Mutational analysis of an antibody Fv directed against a bacterial ester cyclase

The target is a bacterial ester cyclase, or possibly one domain of it, with the sequence MHKDQVRRFYEVLWDAHDKKAIPSILHESFSFRGSLGQEKRGHKGFAEYVDMVHKALGDYKCIIEDLVEEGDKVFAKMSFTGLHRDEFMGFLPSHKRVTWNGCALFTFKGDQISDVWVLGDLKSLENQLKKNET

The starting Fv, numbered sequentially along each chain, is VH: QVQLVQSGAEVKKPGESVKVSCKASGYTFSFSSMHWVRQAPGQGLEWMGWIYNLGTRRQYNEKFKGRVTITADKSTSTAYMELSSLRSEDTAVYYCARRDTLLDYWGQGTTVTVSS VL: DIQMTQSPSSLSASVGDRVTITCKASQNIGDNLAWYQQKPGKAPKLLISSADDLESGVPSRFSGSGSGTDFTLTISSLQPEDFATYFCQQRNRFPATFGQGTKVEIK

Backbone model:
Amino acid sequence: MHKDQVRRFYEVLWDAHDKKAIPSILHESFSFRGSLGQEKRGHKGFAEYVDMVHKALGDYKCIIEDLVEEGDKVFAKMSFTGLHRDEFMGFLPSHKRVTWNGCALFTFKGDQISDVWVLGDLKSLENQLKKNET
Amino acid sequence: QVQLVQSGAEVKKPGESVKVSCKASGYTFSFSSMHWVRQAPGQGLEWMGWIYNLGTRRQYNEKFKGRVTITADKSTSTAYMELSSLRSEDTAVYYCARRDTLLDYWGQGTTVTVSS
Amino acid sequence: DIQMTQSPSSLSASVGDRVTITCKASQNIGDNLAWYQQKPGKAPKLLISSADDLESGVPSRFSGSGSGTDFTLTISSLQPEDFATYFCQQRNRFPATFGQGTKVEIK
Repeated sequence: MHKDQVRRFYEVLWDAHDKKAIPSILHESFSFRGSLGQEKRGHKGFAEYVDMVHKALGDYKCIIEDLVEEGDKVFAKMSFTGLHRDEFMGFLPSHKRVTWNGCALFTFKGDQISDVWVLGDLKSLENQLKKNET
Repeated sequence: QVQLVQSGAEVKKPGESVKVSCKASGYTFSFSSMHWVRQAPGQGLEWMGWIYNLGTRRQYNEKFKGRVTITADKSTSTAYMELSSLRSEDTAVYYCARRDTLLDYWGQGTTVTVSS
Repeated sequence: DIQMTQSPSSLSASVGDRVTITCKASQNIGDNLAWYQQKPGKAPKLLISSADDLESGVPSRFSGSGSGTDFTLTISSLQPEDFATYFCQQRNRFPATFGQGTKVEIK
């Protein structure tokens, strides 16, 4: 049940970039820590973060590698990929694809996601961004 | 909501240095970038350099030959641009500008006049 | 460094006119081109990013096109508030150079 809502979170809000679905998926008290270490609150904060990532990374995809559910929590093993097309993490666009791993811990209130804590392999991502500078 | 407020006008002599401040509010100062751009009287815009995430990355326009230094202070949410060995051609309005996500914000500008 | 050349340097136009400003890069910058508007005594304002992405709150009469080396800013029907100087900027490579500007004046 909760695993399906995590799949919806990535497929609808991230991959499809459908911000109109935010109120049906995310709890009104929603908070999150993104893979870059930014902390945001509410639906507006999340929408702004998604917009920033999609502007910087074209054809952005969030790939679920595995899901583990216990109680009101789901842990997701993730990979992320996108085309570096705008300023991102202090790097000017390289027009090369970057792919990095991460994980997310989801907490639920009822059927809605109330918190997401994301930890990305930023060292791997940063190394790709540095290598692509030329 | 986002505001960039710069320090006041400066009058300097050739050979001196100037340090312009840019105080940011209304957003998270970490994990953001700040650009510095100047405009001489009646002239176009010239990119001077930038700083990302409190200095984890920096870049300067080589045309200033190492005379420019850009820094940031997290505790005051303030970015600084210092230009040394001033010349009369450095007379300009100096802007700080933030670009993050879909938003673009500029400070009000700081006039620096260099005259003997 | 990437040189950005705008044409024309200035133009005179009347309210309601269609205005076209061009910007040429000295090398391929993909779509990494921004357009700014600057009014006297004020900081520049971003109008268009990524060559053709209209920024939030910018009137739809502004549009951008082009890729590679040749770019165009178009104002479909000039309004009184559009008399200003316009700059392009490449964001492909440091230093992120600007064009020299195009002054749009009332005829």

All structures and effects on binding described here come from computation, and none has been measured experimentally.

1. With VH S33L, VH R57G and VL E55I together, affinity for the target is predicted to fall sharply. In the starting design, VH S33 in CDR-H1 donates a hydrogen bond to target E87. VH R57 in CDR-H2 hydrogen-bonds to the backbone of target G90, rests against F91 and forms a salt bridge with E133, while VL E55 in CDR-L2 only grazes target K55. Leucine has no hydroxyl to offer and glycine has no side chain, so lost polar contacts are a plausible cause. The candidate cannot be placed on the target with confidence, however, and no single mutation can be blamed. The starting Fv remains the working design.

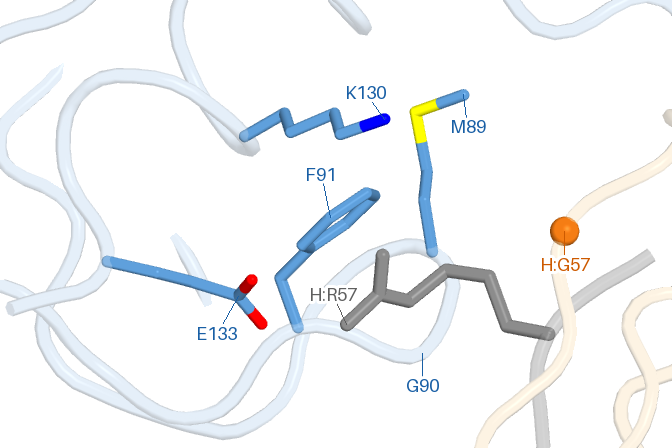
VH R57G beside target M89, G90, F91, K130 and E133, with the old side chain in gray, the new one in orange and target residues in blue. Here and below, any dashes link polar atoms that lie close in one sampled model; some don't hold up in repeat predictions, and the text doesn't count them.

2. For VH M34I, VH L102G and VL F94L, the computed verdict is that binding worsens. VH L102 in CDR-H3 lies against D51 and K55 on a target helix, and glycine gives up that contact. In CDR-L3, leucine at VL 94 still meets target L92, as the phenylalanine does, and VH 34 in CDR-H1 has no lasting contact in either form. Elsewhere, VL N32 loses its packing against target P93, although VH R99 gains a salt bridge with target E87 and VL S50 a hydrogen bond to target K55. The polar gains may not repay the lost packing in this combination, which is set aside.

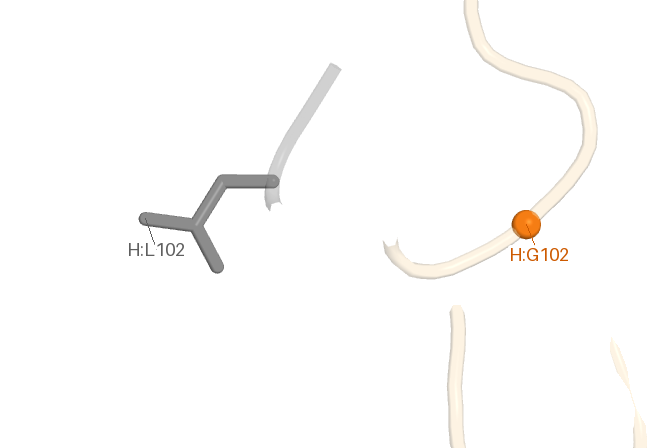
VH L102G, with the old binder laid onto the new pose and no target residue near enough to be drawn.

3. VL D31E is evaluated next, and its predicted effect on binding is neutral. The aspartate in CDR-L1 only brushes target H95, and the longer glutamate keeps the charge but makes no persistent contact. A salt bridge appears between VL R91 and target E87 without a net benefit. VL 31 seems peripheral to the interface, and the working design keeps its aspartate.

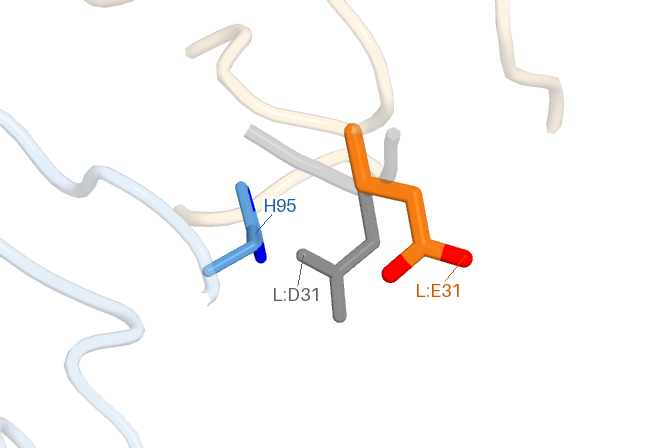
VL D31E beside target H95.

4. The candidate carrying VH R57P, VH R99I and VH L102V is modelled as a far weaker binder than the working design. Proline cannot reproduce the hydrogen bond and salt bridge that VH R57 makes with target G90 and E133. Isoleucine removes the positive charge of VH R99, in CDR-H3, from the vicinity of target D86 and E87, and valine shortens the side chain facing target D51 and K55. No reliable pose is obtained, so these are only possible contributions, and the mutations are discarded.

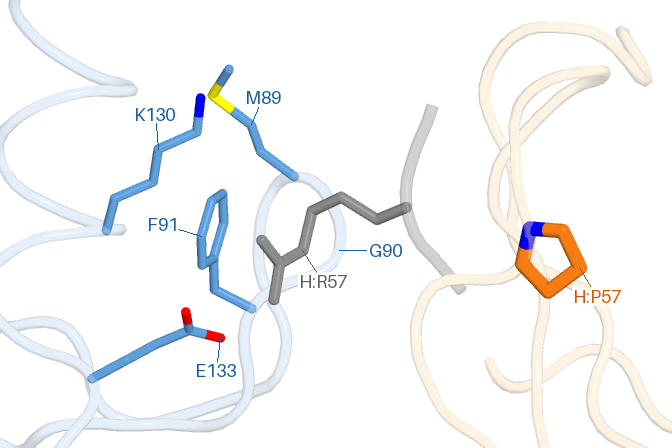
VH R57P near target M89, G90, F91, K130 and E133, with the variant laid onto the earlier design's pose.

5. According to the model, VH R57P alone probably lowers affinity. The pose is again uncertain, but here the loss belongs to one mutation. In this background the arginine's reach to target G90 and E133 appears to help hold the complex in place, and proline may also constrain CDR-H2. The decline is smaller than in candidate 4, which suggests that VH R99I, VH L102V or both add to the damage there. The arginine is retained.

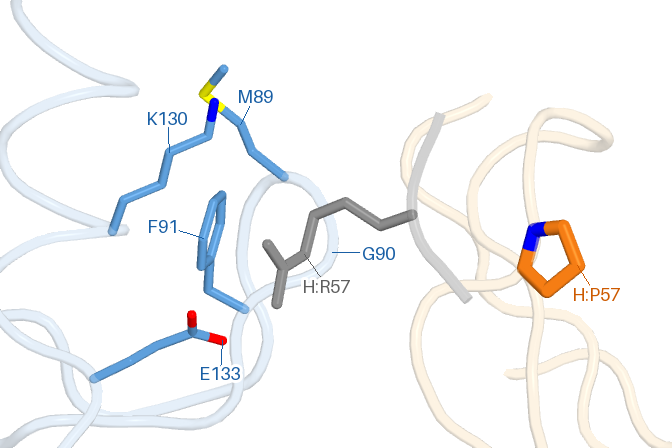
VH R57P alone, laid onto the earlier design's pose, with target M89, G90, F91, K130 and E133.

6. If VL R91D is introduced, affinity is expected to decrease greatly. The arginine in CDR-L3 has only marginal contact with target L92 and P93, too little to explain the result, and the aspartate variant has no dependable pose. Charge offers a possible reason: candidate 3 shows that VL R91 can pair with target E87, and an aspartate would bring a like charge toward that acidic part of the loop. The working design is unchanged.

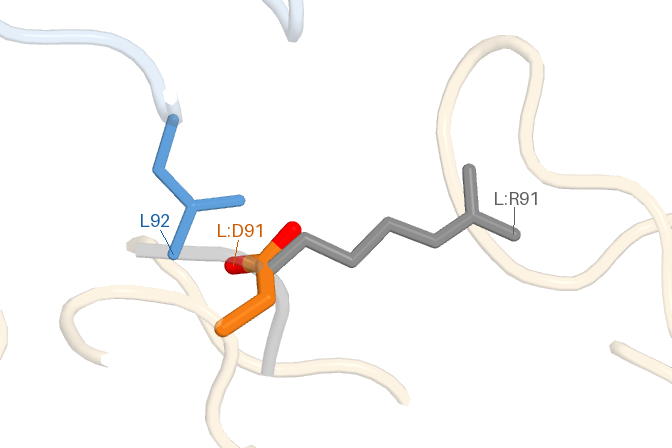
VL R91D beside target L92.

7. The predicted verdict on VH T101A is that binding holds steady. The threonine in CDR-H3 lightly touches target M52 and K55, and the alanine settles against K55. The hydroxyl therefore seems dispensable, and a nonpolar group is acceptable next to a lysine, whose side chain is largely hydrocarbon. With no clear gain, the mutation is not adopted.

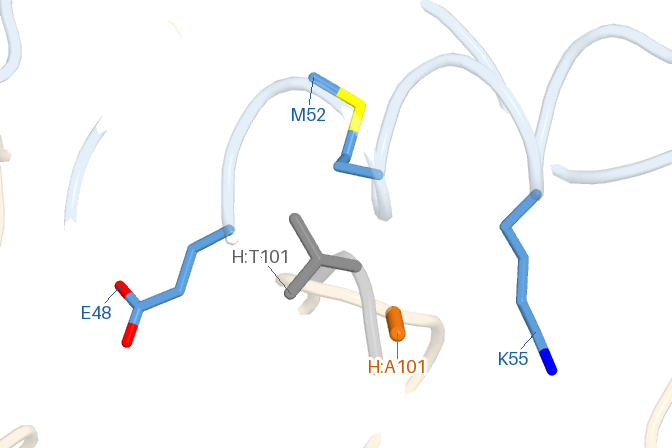
VH T101A beside target E48, M52 and K55.

8. VH T101E, evaluated at the same position, is predicted to be unfavorable. The threonine's light contact with target M52 and K55 gives way to a complex that cannot be modelled confidently. Glutamate might in principle pair with the lysine, but target D51, D86 and E87 also border CDR-H3. Repulsion, or the cost of burying a charge beside the methionine, could explain why glutamate fares worse than alanine. The threonine stays.

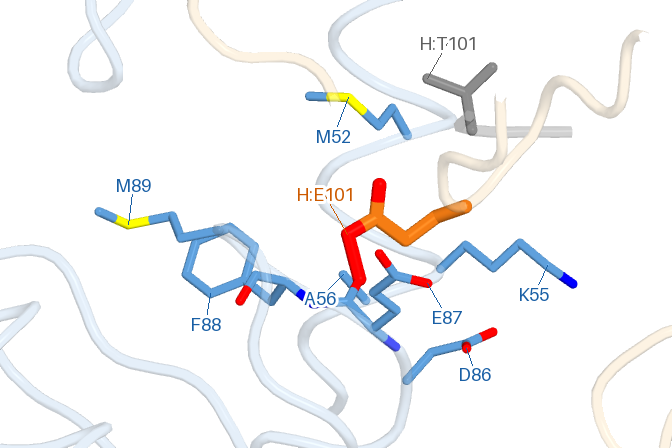
VH T101E with target M52, K55, A56, D86, E87, F88 and M89.

9. The candidate with VH Y52N is computed to bind more weakly than the working design. The tyrosine in CDR-H2 covers target M89 and G90, whereas the smaller, polar asparagine makes no sustained contact. VH R57 also loses its hydrogen bond to the G90 backbone. A glycine leaves the main chain exposed to a flat ring, so the tyrosine probably both supplies packing and steadies the neighboring hydrogen bond. It is kept.

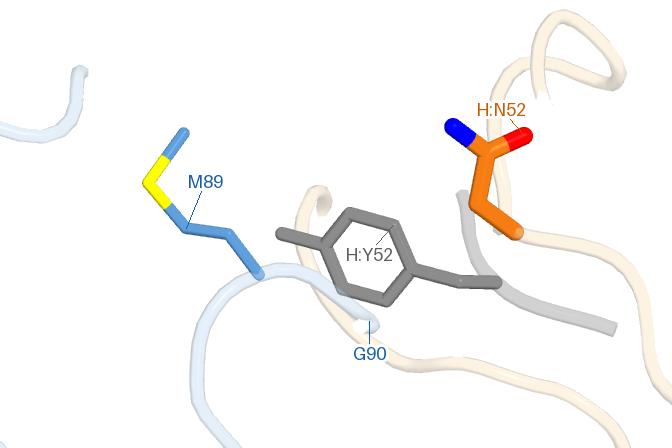
VH Y52N beside target M89 and G90.

10. In the model, VH F31Y, VL N32S and VL R93Q together leave affinity about where it is. VH F31 in CDR-H1 lies on the target strand at G37 and Q38, and the tyrosine does not hold that contact here. VL N32 in CDR-L1 packs against target P93 and hydrogen-bonds to H95, while the shorter serine only skims these residues and R85. VL R93 in CDR-L3 grazes target L92 and T134, and glutamine keeps just the touch on L92. Meanwhile VL N92 forms a hydrogen bond to target H95, and VH L102 gains packing with target E48. These contacts may offset the losses, but the candidate is not taken forward.

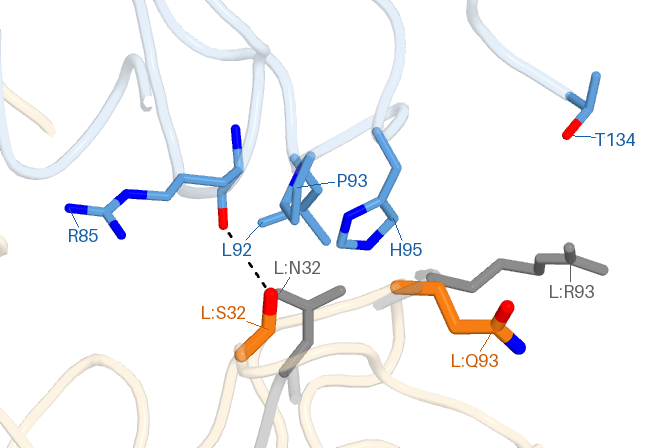
VL N32S and VL R93Q with target R85, L92, P93, H95 and T134.

11. With VL S49N, affinity will probably stay put, as far as the prediction goes. This framework serine hydrogen-bonds to target K55, and the asparagine bonds to target D86 instead, while VH T101 gains contact with target A56. Exchanging one polar partner for another appears to be an even trade, and the working design keeps the serine.

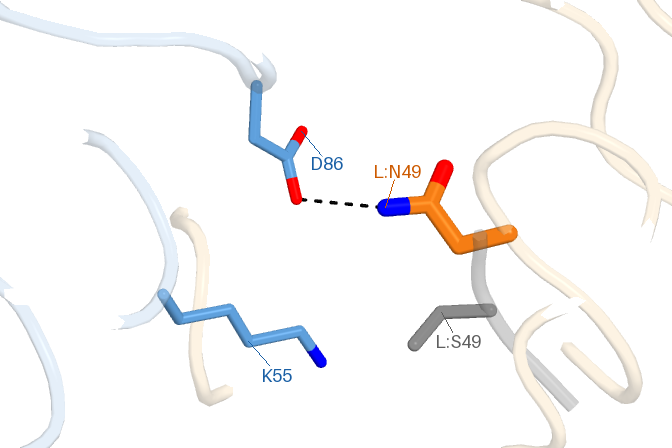
VL S49N beside target K55 and D86.

12. For VH T101I, VH L102G and VL G30Y, the computed verdict is improved binding. Isoleucine at VH 101 packs against target K55, which the threonine only brushes, while glycine at VH 102 again gives up contact with target D51 and K55. In CDR-L1, VL G30 makes no stable contact, but the tyrosine lays its ring against target H95. New hydrogen bonds join VL N32 to the backbone of target R85, VL S50 to target K55 and VL N92 to target H95. Since VH L102G also occurs in the weaker candidate 2, its value may depend on its partners, perhaps because the isoleucine takes over the packing on the helix. No mutation is tested alone, and all three enter the working design.

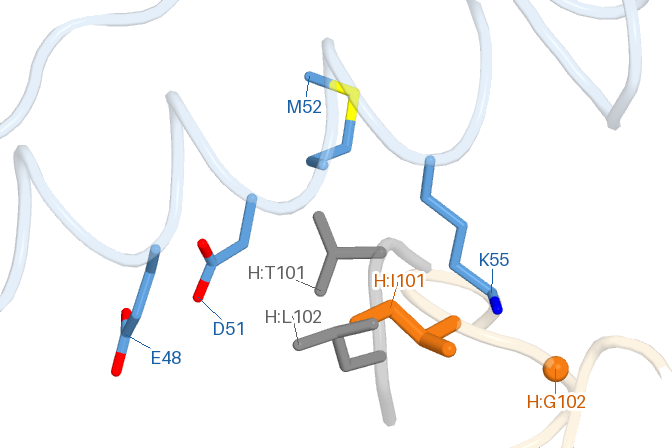
VH T101I and VH L102G with target E48, D51, M52 and K55.

13. VH H35F, VH R57P and VL S49L are evaluated on this new background, and the prediction is neutral. VH H35 in CDR-H1 is in slight contact with target E87, and phenylalanine has no regular partner. Proline at VH 57 preserves packing against target G90 and F91 but forfeits the hydrogen bond and the salt bridge with E133. Leucine at VL 49 drops the hydrogen bond to target K55, and VH I101 also loses its contact with that lysine. The contacts do not explain why these losses cost so little. Given candidate 5, the strengthened interface may depend less on VH R57, or the accompanying mutations may compensate. None is adopted.

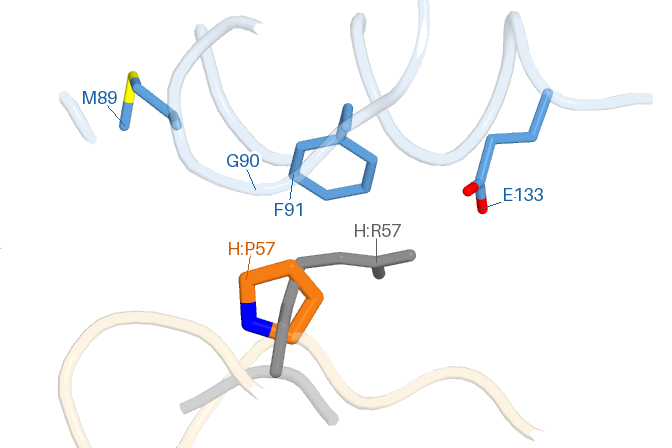
VH R57P beside target M89, G90, F91 and E133.

14. The candidate with VL A96L is predicted to be a stronger binder than the working design. The alanine in CDR-L3 has no consistent contact with the target, whereas leucine reaches target L92, which VL F94 also touches. The longer aliphatic side chain probably fills space beside this hydrophobic loop residue and shields more of it from water. Because it is the only change, the gain can be assigned to it, and it joins the working design.

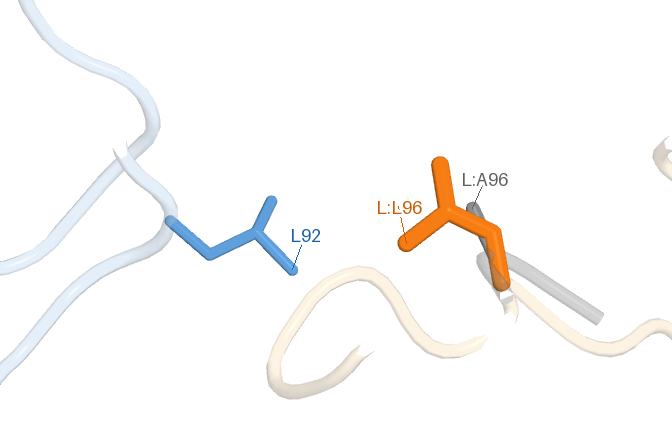
VL A96L beside target L92.

15. By the model's estimate, VH F31Y, VH I101L and VL F94L together do not appreciably alter affinity. Each new side chain keeps the partners of the old one: target G37 and Q38 for VH 31, target D51, M52 and K55 for VH 101, and target L92 for VL 94. VH Q59 adds a hydrogen bond to target E133 with no evident net gain. These sites appear to accept related side chains that preserve the packing, and the working design stands.

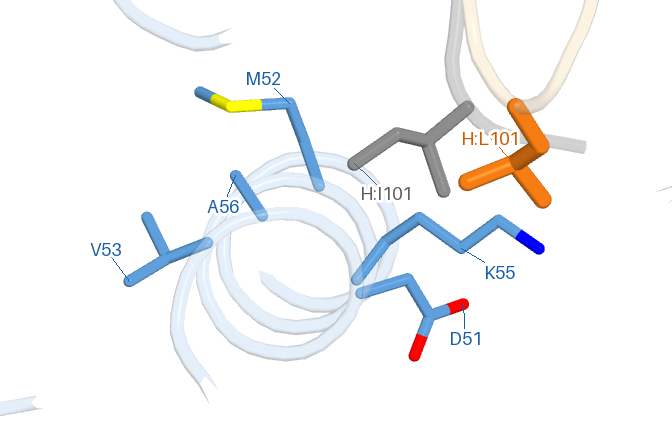
VH I101L with target D51, M52, V53, K55 and A56.

The best design overall is candidate 14, which carries VH T101I, VH L102G, VL G30Y and VL A96L. Its modelled interface is confident, and it is predicted to bind far better than the starting Fv. Its sequence is VH: QVQLVQSGAEVKKPGESVKVSCKASGYTFSFSSMHWVRQAPGQGLEWMGWIYNLGTRRQYNEKFKGRVTITADKSTSTAYMELSSLRSEDTAVYYCARRDIGLDYWGQGTTVTVSS VL: DIQMTQSPSSLSASVGDRVTITCKASQNIYDNLAWYQQKPGKAPKLLISSADDLESGVPSRFSGSGSGTDFTLTISSLQPEDFATYFCQQRNRFPLTFGQGTKVEIK

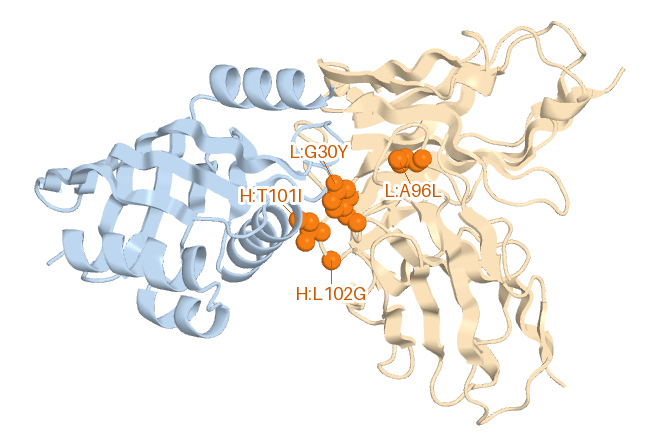
The whole final complex, with the target in pale blue, the binder in pale orange and the side chains that differ from the start as orange spheres.

The predictions favor a binder that covers the target loop from R85 to P93 and the helix face around K55. On the loop, they favor aromatic side chains at VH W50 and VH Y52 over target M89 to F91, and hydrophobic ones at VL 94 and VL 96 against target L92, with leucine at VL 96 the one gain traced to a single mutation. The loop's acidic residues are met by basic or polar groups: VH R99 pairs with target D86, and VL R91 and VH S33 with target E87. VH R57 links target G90 to E133, although the need for it varies with the surrounding sequence.

On the helix, the favored arrangement places isoleucine or leucine at VH 101 against target D51, M52 and K55, with VL S49, VL S50 and VL D53 as polar partners for the lysine. On the strands, target H95 takes the ring of VL Y30 and hydrogen bonds from VL N32 and VL N92, while VH F31 covers target G37 and Q38. The predictions argue against acidic side chains at VL 91 or VH 101, against replacing the ring at VH 52 with a small polar group, and against giving up several loop or helix contacts at once without new packing to replace them.